Refining a Nanobody Against a Phycisphaerae Lipoprotein

The target is a lipoprotein from Phycisphaerae, or possibly one domain of it. Its site combines two helical segments with neighbouring loops and strands. Structures and binding effects alike are computed rather than measured.

Target sequence: MNRIALFVLLLFVAGCSTPQHSWPGNSRDTVWSAMVAAANTPDYDSNDPRKRWILVENVVDANATISQIIINRKLRRSLKLPLQNEQKDTRDWFFKIQLLPNNPPTATFDTVYKTLVPSRTIDEAERYFHLVDLLLEKPTN

Starting nanobody: QVQLQESGGGLVQAGGSLRLSCAASGSIPSNLYMGWYRQAPGKQREFVAISAVYSTYYAGSVKGRFTISRDNAKNTVYLQMNSLEPEDTAVYYCNVTVGSRQYWGQGTQVTVSA

Modelled complex:
């Protein structure tokens, strides 16, 4: 169990694919428009100051010819926890979002410079794909 | 080519309300996203709210206080801003996204005094 469990855990981590998401029932053009809109809609506001970021820069290069979006995103925070000095933190993040030639429309989310740990890339992909879902969602009754 | 006209900005006391309008004209396709962004002095432009045909999304800092709505017949998006605070003071910009193209308005000033 212990060695098999460790081996399975390592295979799971090593076998993790680039985050991707599909939108059945939507046209490619509709998904692409929502993807560009979502790329321009970052929101890192939070009631928890540990999660609150100030957006310094968000540059979106959407290239419809190759169905690719590059996002250059700069974030800053100033965090003061109890019994600690103020911590200033700055992040430069580069995302590549590719709309694949698949049907249904399917996109991948990755980092350009591999400067993020895999869990952070997954978190950002979930934030982005969730927003695309919301922009595509029809009203419920 | 899409042209945007914003209106409704002004000076208001804290706790007050304002309603912004943004009318889109020109060659308007049916699948467009209309939104509001704001820029306070010395800060970068930040997201406020976005409207698709059937759905809306809000920045956490304005959720529950601001309401985005649209009139598809007029290609116009509105931002109803209630319970305004001095921190809401900014130039508010309308954005229209169509495919890879984005269009920005000239902005309308909102000033919230204490």
């Amino acid at each position: 169990m212990n060695r098999i469990a460790l081996f399975v855990l390592l295979l799971f981590v090593a076998g993790c694919s680039t985050p991707q998401h599909s939108w059945p029932g939507n046209s490619r053009d509709t998904v692409w428009s929502a993807m560009v809109a979502a790329a321009n809609t970052p929101d890192y506001d939070s009631n928890d100051p540990r999660k609150r970021w100030i957006l310094v820069e968000n540059v979106v290069d959407a290239n419809a010819t190759i169905s690719q979006i590059i996002i250059n995103r700069k974030l800053r925070r100033s965090l003061k926890l109890p019994l600690q000095n103020e911590q200033k933190d700055t992040r430069d993040w580069f995302f590549k979002i590719q709309l694949l030639p698949n049907n249904p429309p399917t996109a991948t989310f990755d980092t350009v410079y591999k400067t993020l740990v895999p869990s952070r890339t997954i978190d950002e992909a979930e934030r982005y794909f969730h927003l695309v879902d919301l922009l595509l969602e029809k009203p419920t009754n | 080519q899409v042209q945007l006209q914003e209106s409704g900005g002004g000076l208001v006391q804290a706790g007050g309300s304002l309603r912004l309008s943004c009318a889109a004209s020109g060659s308007i396709p049916s699948n467009l996203y209309m939104g509001w962004y704001r820029q306070a002095p010395g800060k970068q432009r930040e997201f406020v709210a976005i409207s698709a045909v059937y759905s809306t999304y809000y920045a956490g800092s304005v959720k529950g206080r601001f309401t985005i709505s649209r009139d598809n017949a007029k290609n116009t998006v509105y931002l109803q801003m209630n319970s305004l605070e001095p921190e809401d003071t900014a130039v508010y910009y309308c954005n229209v996204t169509v495919g890879s193209r984005q269009y920005w308005g000239q902005g309308t000033q909102v000033t919230v005094s204490a």

Numbering runs sequentially along each chain, not by an antibody scheme. Mutations are always in the binder, and target residues are labelled as such. Initially, CDR1 and CDR3 face the helix around target Ser33 and Ala37, while CDR2 faces target Leu131 to Pro139. Each variant is made from the best design so far, the incumbent.

1. The binder bearing Tyr54Lys + Tyr57Met is predicted to engage the target less tightly than the incumbent. These CDR2 tyrosines rest against target Lys138 and Pro139, and Leu131 and Leu134, respectively. Flexible chains may replace the rings poorly, but the variant has no reliable pose to confirm this.

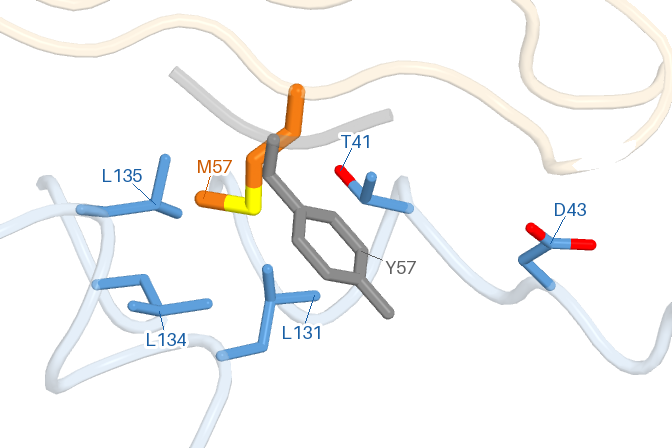
Tyr57Met near target Leu131 and Leu134, with the old side chain gray, the new one orange and target residues blue. These views use one predicted model apiece and draw its polar contacts as dashes; only those that persist from model to model count as bonds in the text.

2. Checked in silico, Tyr33His + Gln102Asn looks like a large downgrade. Tyr33 of CDR1 covers target Ser33, Ala34, Ala37 and Leu135, and Gln102 of CDR3 hydrogen-bonds to target Asn40. No dependable pose emerges. Histidine may be too polar for its patch, or asparagine too short.

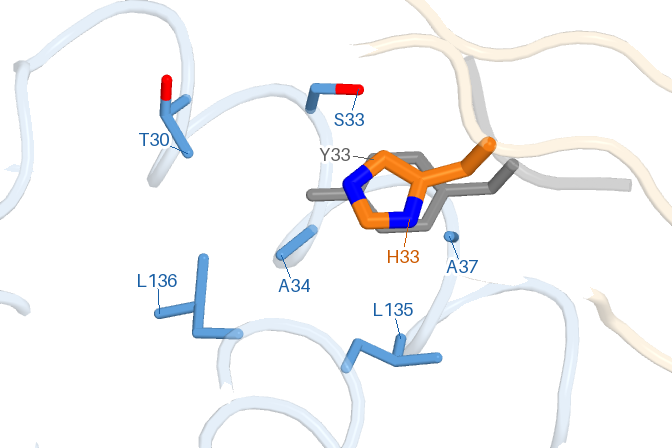
Tyr33His beside target Ser33, Ala34, Ala37 and Leu135.

3. Prediction places Val53Leu + Gln102Ile far above the incumbent, which it replaces. Ile102 trades the hydrogen bond for packing against target Val36, Asn40 and Val60, plausibly covering nonpolar surface. Framework Gln44 loses its bond to the target Val56 backbone. Residue 53 has no steady contact before or after, but neither mutation is tested alone.

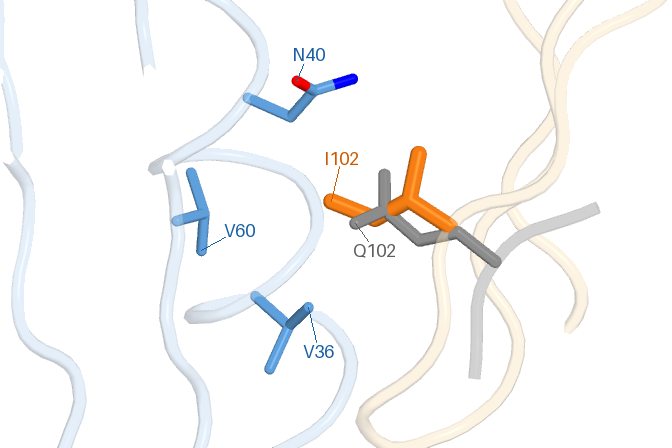
Gln102Ile beside target Val36, Asn40 and Val60.

4. Arg101Asn leaves the predicted hold on the target tighter and is carried forward. Neither side chain at this CDR3 position touches the target consistently, so contacts do not explain the gain.

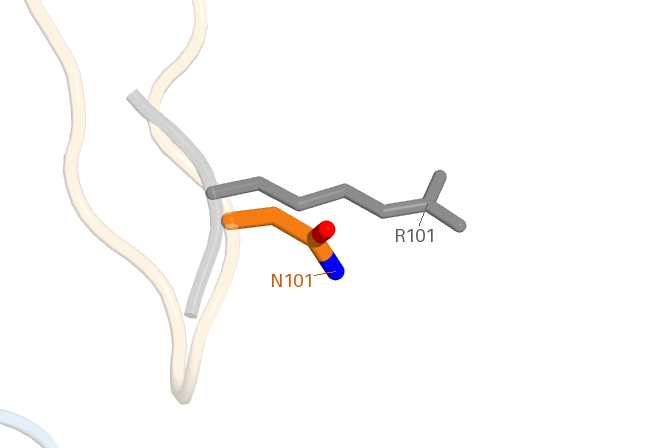
Arg101Asn, with no target residue close enough to draw.

5. Compared with the incumbent, Tyr54Ala + Tyr57Lys shows essentially no change in predicted affinity and is not adopted. Ala54 still meets target Lys138 and Pro139, suggesting that a ring is unnecessary there. Lys57 loses contact with target Thr41 but stays against Leu131 and Leu134, and turns the tyrosine's hydrogen bond with target Asp43 into a salt bridge.

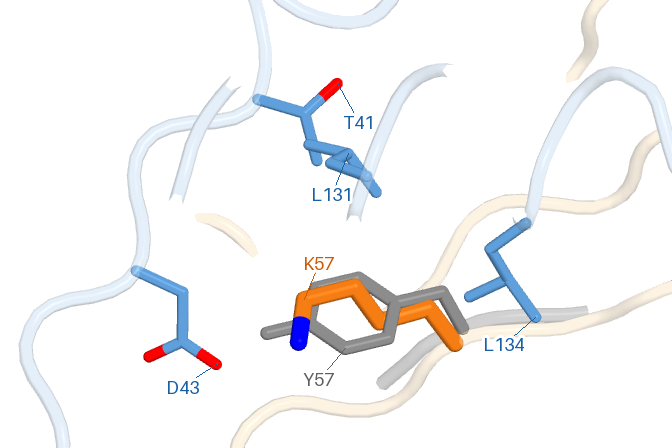
Tyr57Lys among target Thr41, Asp43, Leu131 and Leu134.

6. The binder bearing Ile50Val + Ser55Lys + Tyr57Ser + Ala59Pro is predicted to engage far less tightly, and its placement is uncertain. In the incumbent, Ile50 touches target Leu135, Ser55 bonds to the target Leu134 backbone, Tyr57 bridges target Asp43 and the nearby leucines, and Ala59 grazes Asp43. Reduced packing and a lost hydroxyl at 55 could both contribute.

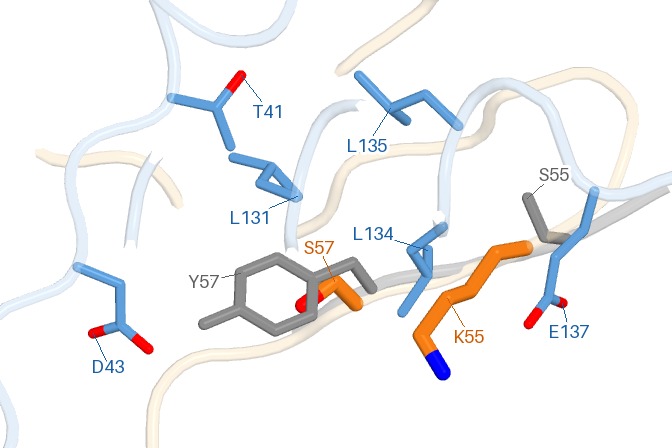
Tyr57Ser and Ser55Lys, overlaid on the earlier pose, near target Asp43, Leu134 and Glu137.

7. Checked in silico, Ala52Gly looks like a large downgrade. Removing the methyl group nearly abolishes contact with target Leu135, while Tyr57 loses packing with target Asp43 and Ile102 with target Val60. In this background, the methyl appears to help seat CDR2.

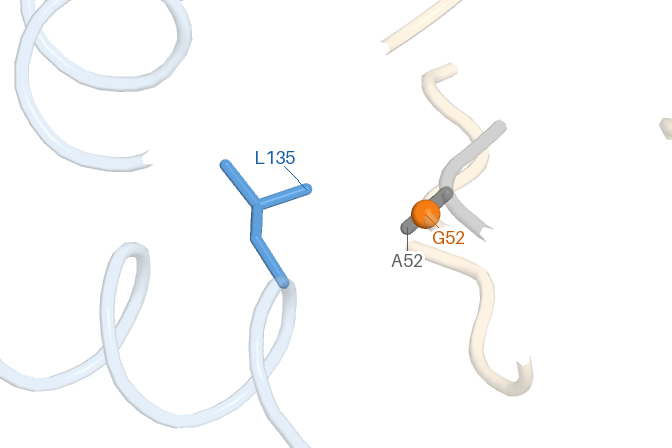
Ala52Gly beside target Leu135.

8. Prediction places Tyr33Phe + Ala52Gly + Tyr54Ala + Tyr58Glu above the incumbent, and all are carried forward. Phe33 keeps the tyrosine's contacts, Gly52 only brushes target Leu135, and Glu58, like its predecessor, grazes target Asp43. Ala54 and Leu53 gain backbone-to-backbone hydrogen bonds with target Glu137 and Leu135, respectively. Leu53 also packs on target Leu136, and Asn31 bonds to target Thr30, although contacts with target Leu134 (from Tyr57) and Val60 (from Ile102) disappear. Smaller residues may let CDR2 settle closer, which would explain why a glycine that is costly alone is accommodated here.

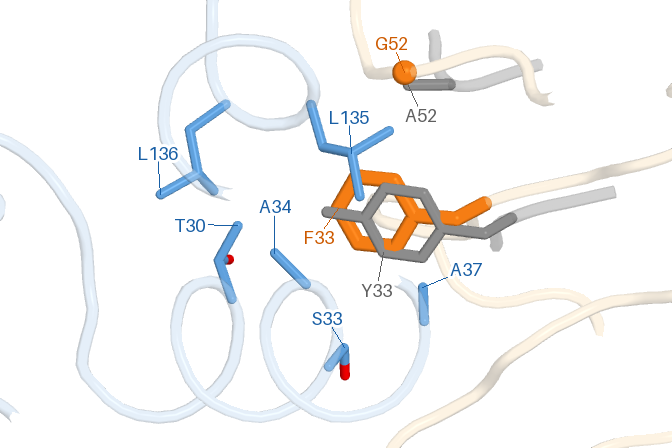
Tyr33Phe and Ala52Gly near target Ser33, Ala37, Leu135 and Leu136.

9. Thr56Gly + Val98Ile leaves the predicted hold about as it was, and the incumbent stays. Residue 56 loses a marginal contact with target Leu134, and residue 98 still only skims target Ser33. Ser55 shifts its hydrogen bond from the target Leu134 backbone to Glu137 and loses packing, while Ile50 gains contact with target Thr41.

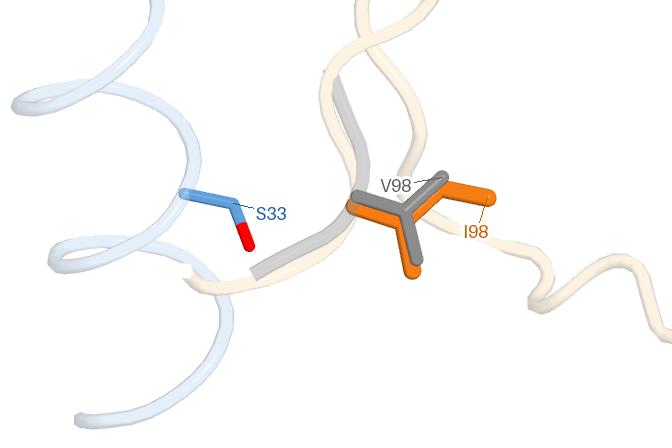
Val98Ile beside target Ser33.

10. Compared with the incumbent, Gly52Asn + Leu53Gln + Thr97Leu + Ser100Tyr shows a large loss of predicted affinity, with no trustworthy pose. The incumbent's Thr97 sits against target Val36 and Ala37, and Ser100 bonds to target Trp32. Larger residues may crowd that helix, while the CDR2 mutations put polar groups beside target Leu135 and Leu136.

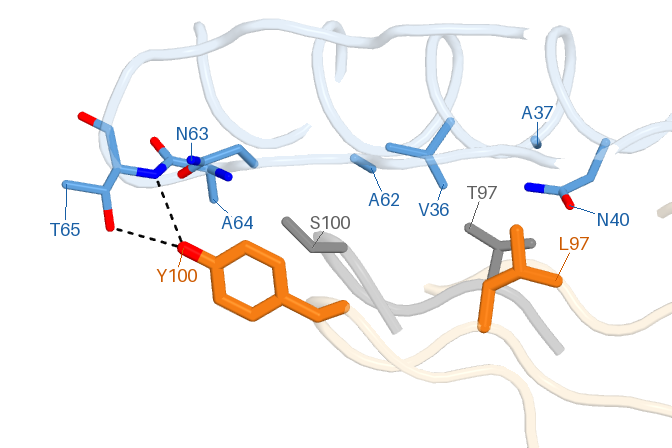
Ser100Tyr and Thr97Leu near target Val36, Ala37 and Ala64.

11. The binder bearing Ile50Ser + Ser55Ala + Thr97Met + Ser100Pro is predicted to engage far less tightly. It removes the hydroxyls at 55 and 100, shrinks the side chain facing target Leu135 and lengthens the one facing target Val36. Without a credible pose, the cause remains open.

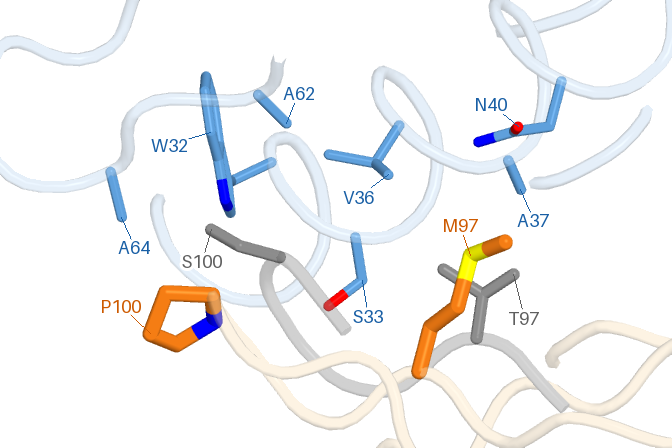
Thr97Met and Ser100Pro near target Trp32, Val36 and Ala37.

12. Checked in silico, Thr56Gly looks like a wash and is not kept. It reproduces the shifts of Ser55 and Ile50 seen in variant 9, so these do not require Val98Ile. The threonine's slight contact with target Leu134 appears dispensable.

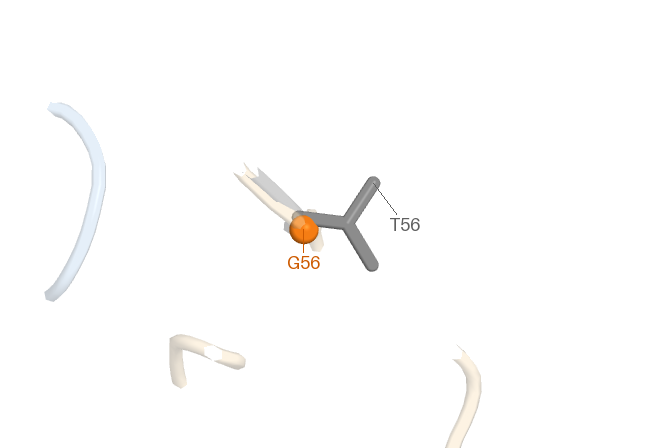
Thr56Gly, with no target residue near enough to show.

13. Prediction places Ser30Asp + Ala54Ser + Thr56Gly + Ile102Gln level with the incumbent, which remains. Residue 30 makes no steady contact either way, and Gly56 again accompanies the switch of Ser55 to target Glu137. Ser54 adds a hydrogen bond to the Glu137 backbone, while Gln102 keeps target Asn40 but loses Val36. Gains and losses may cancel, and Ile102 is replaceable in this combination.

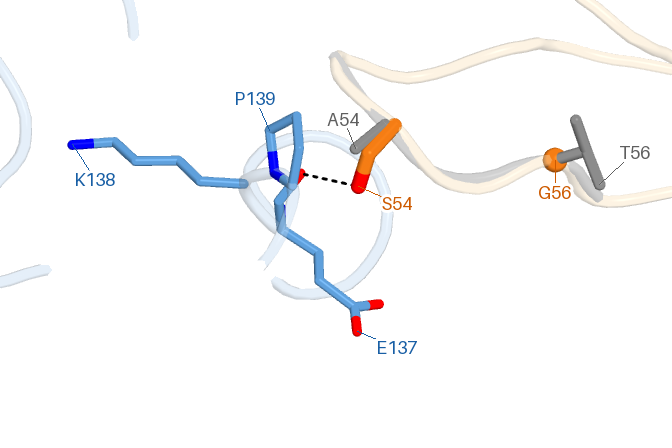
Ala54Ser and Thr56Gly, shown with target Glu137, Lys138 and Pro139.

14. Gly52Ser + Leu53Met + Thr97Lys + Ser100Lys leaves the predicted hold far looser, and no pose is well supported. Lysine at 97 would bring bulk and charge against nonpolar target Val36 and Ala37. Disturbed packing at target Leu135 and Leu136, or the lost bond to Trp32, could also matter.

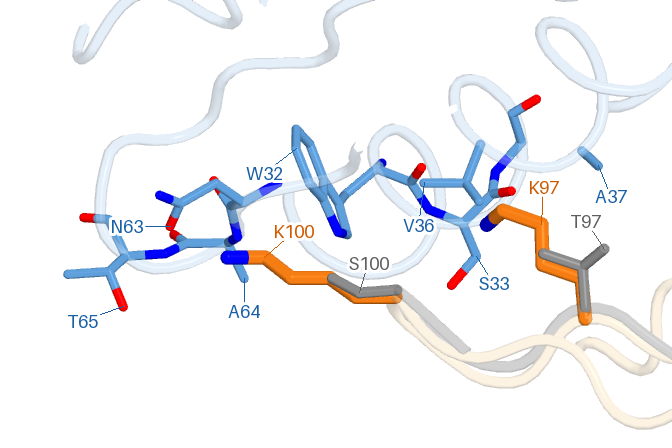
Thr97Lys and Ser100Lys, superimposed on the earlier pose, near target Trp32, Val36 and Ala37.

15. Compared with the incumbent, Ser55Thr + Tyr57Val + Ser100Arg + Ile102Leu shows essentially unchanged predicted affinity and is set aside. Thr55 preserves the bond to the target Leu134 backbone, but Val57 and Leu102 retain only faint contacts. Arg100 exchanges target Trp32 for a salt bridge with Asp29 and a bond to the Ala64 backbone, perhaps compensating. Position 100 can therefore accept a long side chain.

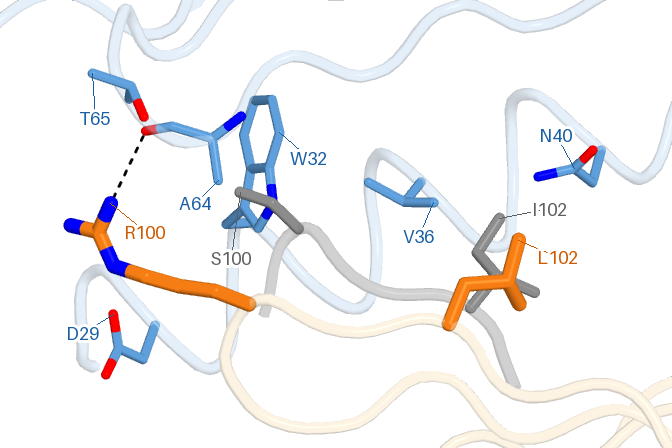
Ser100Arg and Ile102Leu near target Asp29, Asn40 and Ala64, with the old binder laid onto the new pose.

16. The binder bearing Leu53Ala + Ala54Arg + Thr97His + Ser100Trp is predicted to engage far less tightly. His97 adds hydrogen bonds to target Ser33 and Asn40, and Trp100 bonds to target Asp29 and packs on Trp32 and Ala64. However, residues 53 and 54 lose their backbone bonds to target Leu135 and Glu137, leaving only Arg54 against Pro139. That loss, or strain around His97, may outweigh the additions.

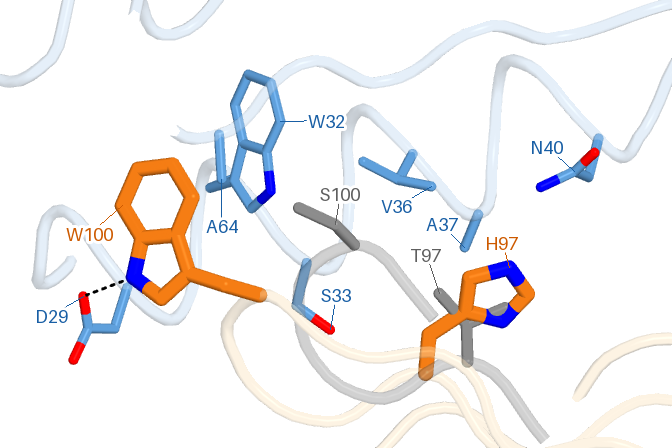
Ser100Trp and Thr97His near target Asp29, Trp32, Val36 and Asn40.

17. Checked in silico, Ala54Val looks neutral, and the incumbent stands. Valine loses the backbone bond to target Glu137 but packs against Glu137, Lys138 and Pro139, while Ile50 gains target Thr41. The added packing may offset the bond.

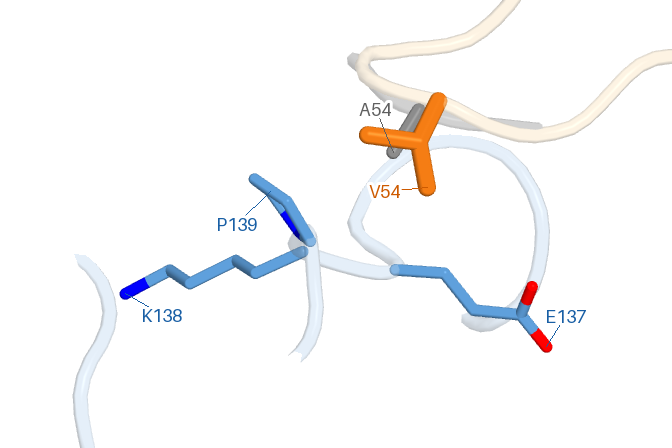
Ala54Val beside target Glu137, Lys138 and Pro139.

The best design is variant 8, carrying Tyr33Phe + Ala52Gly + Val53Leu + Tyr54Ala + Tyr58Glu + Arg101Asn + Gln102Ile. Its interface is modelled with confidence, and it is predicted to bind far better than the start.

Final nanobody: QVQLQESGGGLVQAGGSLRLSCAASGSIPSNLFMGWYRQAPGKQREFVAISGLASTYEAGSVKGRFTISRDNAKNTVYLQMNSLEPEDTAVYYCNVTVGSNIYWGQGTQVTVSA

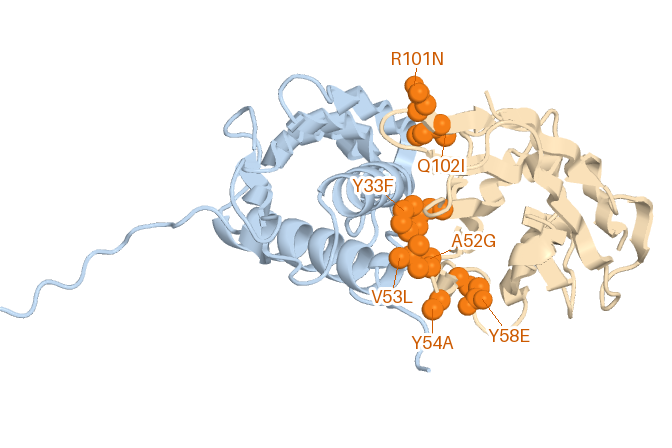
The final complex, with the target pale blue, the binder pale orange and side chains that differ from the start as orange spheres.

The predictions favor nonpolar cover for the target's helices: an aromatic ring at binder position 33 over target Ala34, Ala37 and Leu135, Ile50 against Leu135, Leu53 against Leu136, and Ile102, though replaceable, against Val36. They also favor CDR2 lying close enough for backbone bonds to target Leu135 and Glu137, with a small residue at 54 and serine or threonine at 55. Tyrosine or lysine at 57 can pair with target Asp43, and serine or arginine at 100 finds a polar partner. Asparagine is preferred to arginine at 101, for reasons the contacts leave unclear. Framework Tyr37, Gln44 and Phe47 contribute contacts but remain untested.

The predictions argue against Ala52Gly without its accompanying mutations. They also caution against enlarging Thr97, shrinking Ile50 or replacing Leu53, although these appear only in combinations, so none can be blamed alone.